The surface covered by this 84-residue minibinder spanned strands, loops and a short helical stretch of a DUF1971 domain-containing protein from Alphaproteobacteria, mixing hydrophobic side chains with polar and charged ones. Every structure and outcome described here was computed, with nothing measured experimentally.

Target sequence: MLNTFPNNLVRYSETSVFNEDTVPEGLQRNHKTKPGVWAKAVVTRGSIDYILEDTPEDVLRVDAGNFALIEPEVPHHVRVTGEVTFQLEFYRAQNT

Starting binder: ELRRLLRELKRYRRILERMEREPSVSPSELRRYKREVVRFVRYVKRILQRYSPDVKIPPDEDDDRILTLDFAISDARRVIKELQ

Co-folded model of the target and the binder:
Amino acid sequence: MLNTFPNNLVRYSETSVFNEDTVPEGLQRNHKTKPGVWAKAVVTRGSIDYILEDTPEDVLRVDAGNFALIEPEVPHHVRVTGEVTFQLEFYRAQNT
Amino acid sequence: ELRRLLRELKRYRRILERMEREPSVSPSELRRYKREVVRFVRYVKRILQRYSPDVKIPPDEDDDRILTLDFAISDARRVIKELQ
Repeated sequence: MLNTFPNNLVRYSETSVFNEDTVPEGLQRNHKTKPGVWAKAVVTRGSIDYILEDTPEDVLRVDAGNFALIEPEVPHHVRVTGEVTFQLEFYRAQNT
Repeated sequence: ELRRLLRELKRYRRILERMEREPSVSPSELRRYKREVVRFVRYVKRILQRYSPDVKIPPDEDDDRILTLDFAISDARRVIKELQ
């Protein structure tokens, strides 16, 4: 079930595709997006753990074919424990 | 050449981390250095893109230039591995 992702968001950017050897260290430490910037961590092989810093006990495991929704300004990190292929997609409100 | 660019990305990362922690670094000096970081990252990504066209030079999505450098380091490491 998808989280409440606003219908007026448009994809405006994305990262390169990461694997277990190339995942940025900064994604695996506490960080957040700028105001108004949403993201999807889209997994195509293996899995990642998506962890909110406010509730670190609630680990969301994201398997291939799924994504984690990253809300603006919410402190979080990704944890990689095995083989994985994933990419971040960035979204913001359409200015019209 | 790519390994040198990777070392330079890591050097920028270490220096920026120190500057952000150092009380004697003025806000304007820090902002100027962050602009140089962005300029260098874009330069490196254009070079990487010649070897691997799927490397993206995205707009500025985060307010953390350490993460900007980490994204570029990740791209550089991947491209270097692909060429071996």

Each trial made changes to the best design so far, the incumbent, and was judged against it.

## Trial 1: D63N and L67Q

With D63N in a loop and L67Q in helix 3, predicted affinity decreased. The pair removed a negative charge and made a hydrophobic position polar, but neither design could be placed reliably on the target, so contacts offered no explanation. The starting design remained the incumbent.

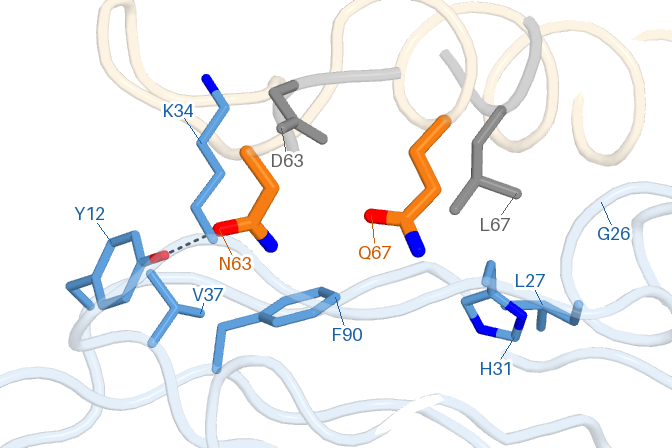
Binder changes D63N and L67Q (old side chains gray, new orange) with target residues in blue, including G26, L27, H31 and K34. These views use one predicted model apiece and draw its polar contacts as dashes; the description keeps to bonds found in a majority of the models.

## Trial 2: Y12R and K45E

Y12R in helix 1 and K45E in helix 2 improved the modelled interface, and both were carried forward. The binder now adopted a credible pose, yet neither new side chain consistently touched the target. The benefit was presumably indirect and could not be assigned to either change alone.

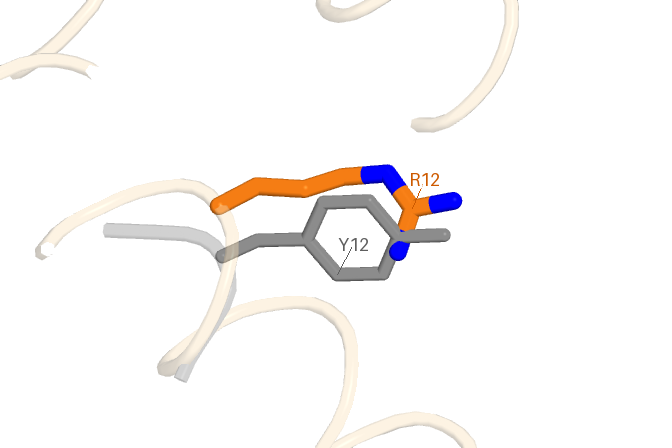
Binder change Y12R, with no target residue near enough to draw.

## Trial 3: D63Y

The loop change D63Y left predicted affinity about the same, and the incumbent stayed. Aspartate and tyrosine both merely grazed target K32 and K34, which may be why trading a charge for an aromatic ring mattered so little.

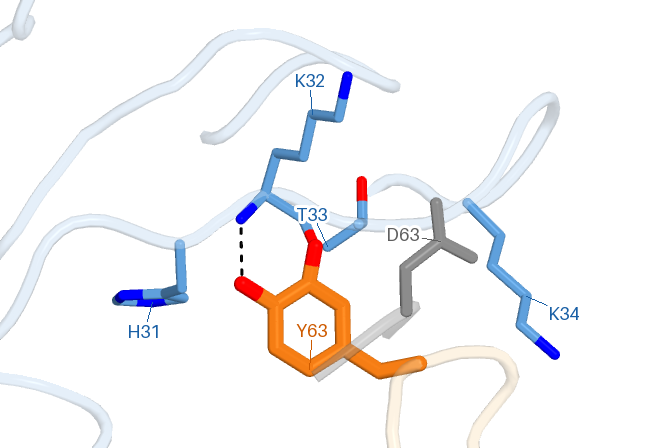
Binder change D63Y with target H31, K32, T33 and K34.

## Trial 4: K56F and F71E

Combining K56F and F71E made the modelled interaction far weaker. In the incumbent, loop residue K56 lay against target E14 and T15 and hydrogen-bonded through its backbone to S16. Binder F71, in helix 3, nestled among target T15, F18, P24, L27 and L88. The variant had no reliable pose and was dropped. Burying a charge in that largely hydrophobic patch was a likely cost, although K56F may have contributed.

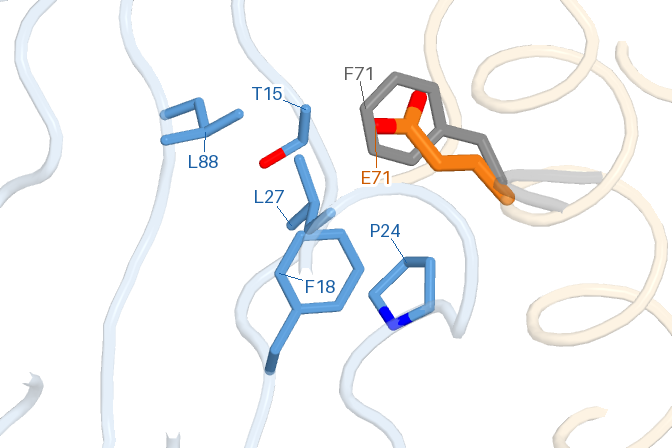
Binder change F71E, laid onto the earlier design's pose, with target T15, F18, P24, L27 and L88.

## Trial 5: K56F and L67F

K56F paired with L67F was expected to hurt and was not kept. Binder F56 retained target E14 but lost T15 and the backbone-to-backbone bond with S16. Binder L67 had rested against target G26, L27 and H31, whereas F67 missed L27. The pose shifted, bringing binder R65 onto target S13, E14 and F90 while binder P58 left F90. The bulky rings may have fitted the original arrangement poorly.

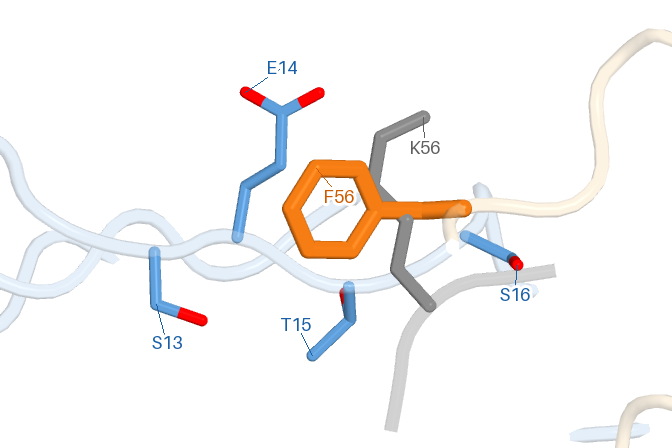
Binder change K56F with target S13, E14, T15 and S16.

## Trial 6: R13T

Predicted affinity fell sharply with R13T in helix 1, so arginine stayed. Binder R13 had formed a salt bridge with target E25, despite lying near the positive charge of target R29. With short, neutral threonine, no dependable pose emerged. Losing the bridge was one possible cause, though the change may also have affected the helix, since threonine favors helices less than arginine does.

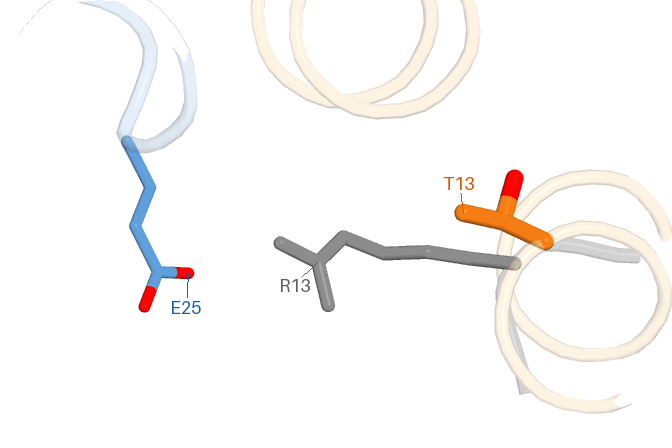
Binder change R13T, laid onto the earlier design's pose, with target E25.

## Trial 7: L67I and F71E

The modelled interface deteriorated greatly under L67I and F71E, and neither was retained. These helix 3 positions had shared target L27 as a partner, but the variant could not be placed with confidence. Glutamate in a hydrophobic site was again a suspect, while the effect of isoleucine's different branching could not be separated.

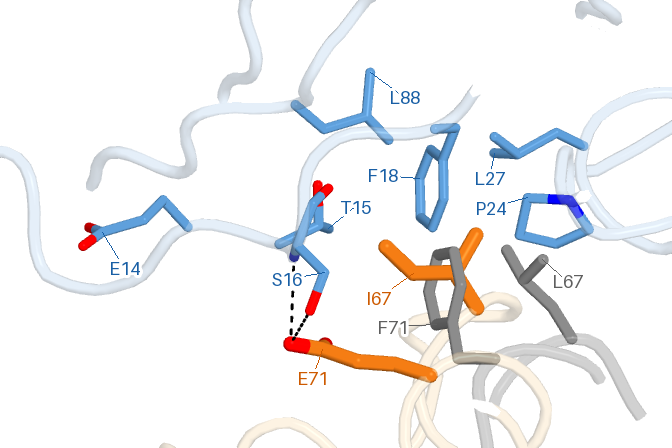
Binder changes L67I and F71E with target residues including F18, P24, L27 and L88.

## Trial 8: F71L

On its own, F71L weakened the modelled interaction. Leucine still reached target F18 and P24, but no longer T15, L27 or L88, suggesting that the patch needed size as well as hydrophobicity. Binder P59 replaced P58 against target F90, and binder D60 and D63 gained polar contacts with target K34, without making up the difference. Phenylalanine stayed.

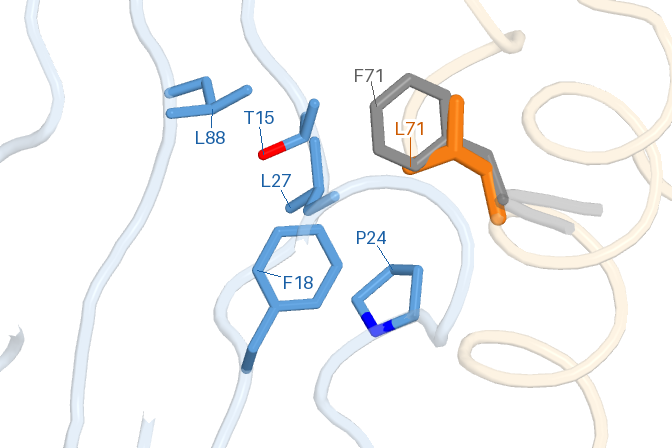
Binder change F71L with target T15, F18, P24, L27 and L88.

## Trial 9: D70N and R78K

D70N and R78K, both in helix 3, were expected to hurt severely and were discarded. Binder D70 had sat against target G26 and hydrogen-bonded to its backbone, despite the nearby negative charge of target E25. Binder R78 had only brushed target S16. The variant lacked a reliable pose, perhaps because asparagine replaced the charged hydrogen-bond acceptor poorly, but neither change was tested alone.

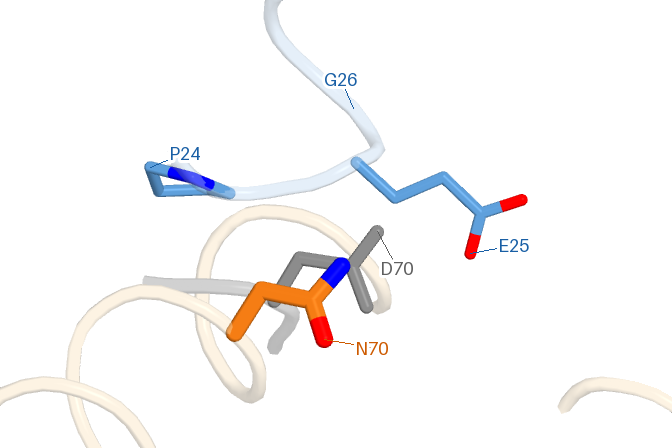
Binder change D70N with target P24, E25 and G26.

## Trial 10: P23E

Predicted affinity increased with P23E, which joined the incumbent. This loop position made no lasting contact with the target before or after, although binder D63 now settled against target K34. Replacing a rigid proline may have let the binder adjust, but the contacts did not establish a cause.

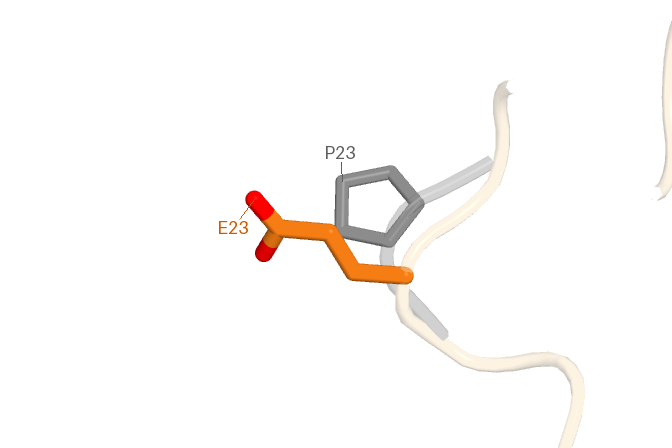
Binder change P23E, with no target residue within drawing range.

## Trial 11: K56H and L67H

With K56H and L67H, the modelled interaction became much weaker, and the incumbent held. Binder K56 had by now added a salt bridge with target E14, whereas H56 only skimmed target S13 through S16. Binder H67 lost target L27. Salt bridges elsewhere were exchanged, with binder D60 losing target K34 and binder E17 gaining target R29, among others. Histidine seemed a poor stand-in for a long positive chain or a hydrophobic one.

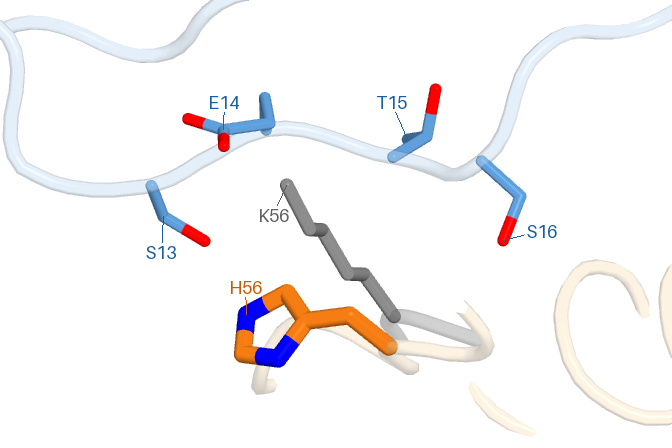
Binder change K56H with target S13, E14, T15 and S16.

## Trial 12: D54E

The modelled interface deteriorated with the loop change D54E, which was set aside. Both acids made only glancing contact with target S16, but nearby binder K56 lost its packing against target T15. The extra methylene may have disturbed how the loop lay.

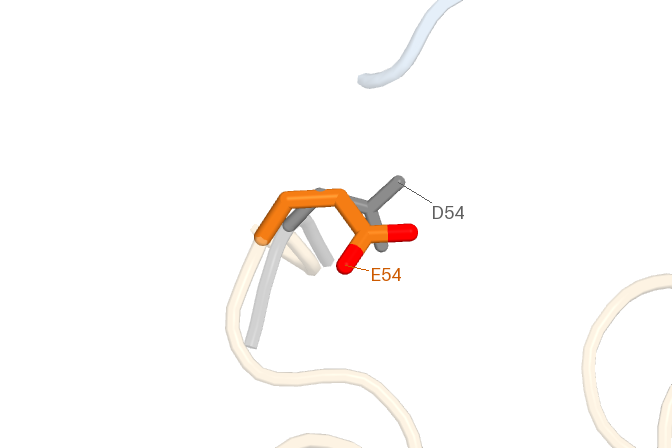
Binder change D54E, with no target residue close enough to show.

## Trial 13: V55I and F71E

V55I together with F71E greatly decreased predicted affinity, and both were dropped. Binder loop residue V55 had scarcely reached target S16, while F71 had filled the hydrophobic patch. As in every pairing that included F71E, no trustworthy pose remained, pointing to the glutamate without isolating it.

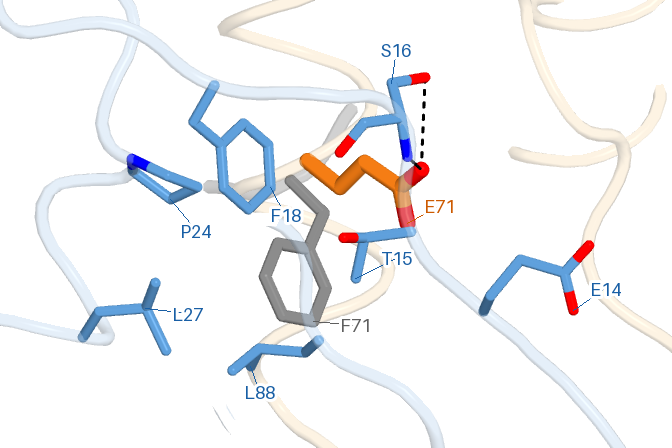
Binder change F71E with target residues including T15, F18, P24, L27 and L88.

## Trial 14: K56R and D70G

K56R and D70G left the modelled interaction far weaker and were not adopted. The variant had no well-defined placement. Arginine preserved the charge that had paired with target E14, though in a different shape. Glycine removed the side chain that had bonded to target G26 and may have loosened helix 3. Either change could have been responsible.

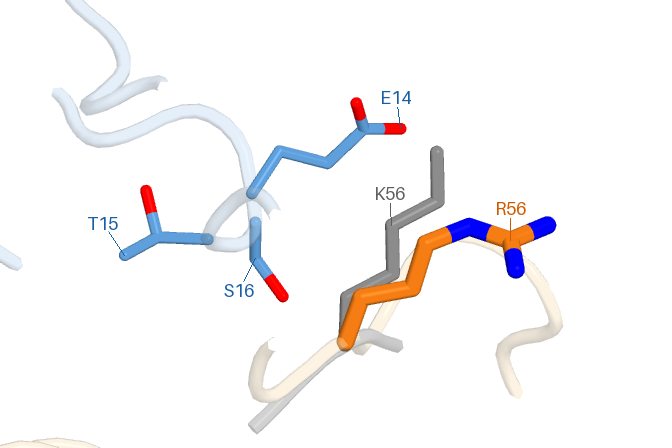
Binder change K56R, laid onto the earlier design's pose, with target E14, T15 and S16.

## Trial 15: R32E and D54E

R32E in helix 2, combined with D54E, was expected to hurt greatly, so the incumbent stood. Binder position 32 had no steady partner either way, E54 lost its faint touch on target S16, and binder K56 again left target T15. Binder R13 gained a salt bridge to target E25, and binder D60 a backbone hydrogen bond to target K34. These modest differences did not explain so large a decline.

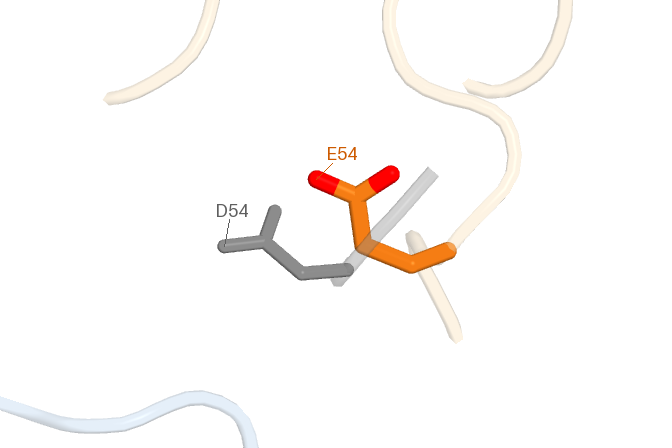
Binder change D54E, with no target residue near enough to appear.

## Trial 16: L67F

L67F alone caused a large drop in predicted affinity, and leucine stayed. The ring kept target G26 and H31 but again missed L27. Binder K56, D60 and E61 lost contacts with target T15, K34 and Y12, respectively, while binder K81 gained a salt bridge to target D21. A poor local fit appeared to spread into the binding loop.

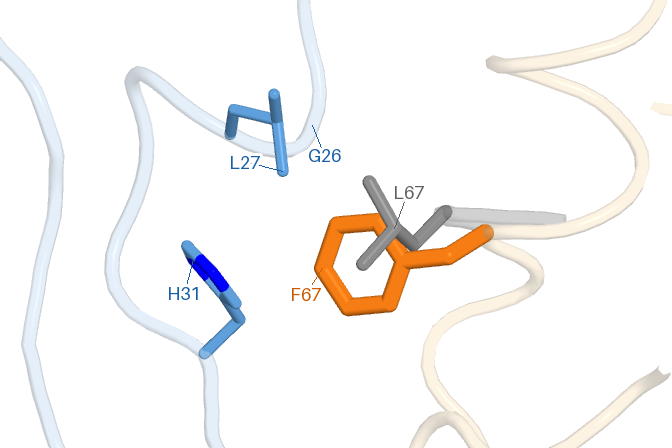
Binder change L67F with target G26, L27 and H31.

## Trial 17: P59V and R65K

The loop changes P59V and R65K greatly improved the modelled interface and were both kept. Binder position 59 still had no consistent target contact, and K65, like arginine before it, sat near the like-charged target K34. Binder D60 gained a salt bridge with target R92, while binder D64 and I66 released target R29. The loop may have settled more favorably, though neither change could be credited alone.

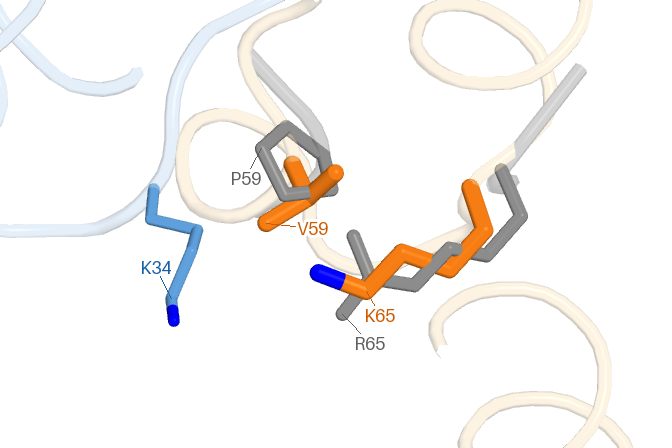
Binder changes P59V and R65K with target K34.

## The resulting design

The best design came from trial 17 and carried Y12R, P23E, K45E, P59V and R65K. Its interface was confidently modelled, and its predicted affinity was far above that of the start.

Final binder: ELRRLLRELKRRRRILERMEREESVSPSELRRYKREVVRFVRYVERILQRYSPDVKIPVDEDDDKILTLDFAISDARRVIKELQ

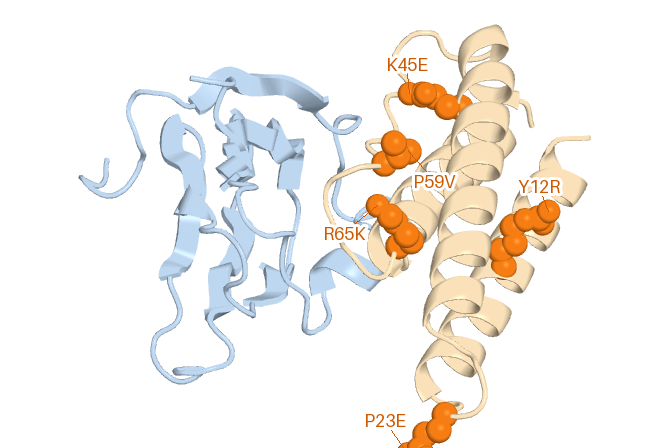
The whole final complex, with the target pale blue, the binder pale orange and side chains that differ from the start as orange spheres.

## What the target wanted

In helix 3, the predictions favored a large aromatic side chain at binder position 71, where phenylalanine finally met target T15, F18, P24, L27, L88 and F90. They also favored leucine at 67, against target G26 and L27, and aspartate at 70, bonded to the backbone of target G26. Binder S74 and D75 added hydrogen bonds to target T22 and S16 but were never varied.

In the loop, the favored design used the long, positive K56 along target E14 to S16 and the compact P58 against target F90. Acidic D60 paired with target K34 and R92, and E61 engaged target Y12, K34 and F90. Support for binder K56 and D70 came only from paired changes, and positions 58, 60 and 61 went untested.

The predictions argued against a charged or smaller residue at binder position 71, a ring at 67, a longer acid at 54 and threonine at 13, even though R13 ended without its salt bridge. They favored preserving the central contacts, with the gains arising from changes at the edge of the interface or away from it.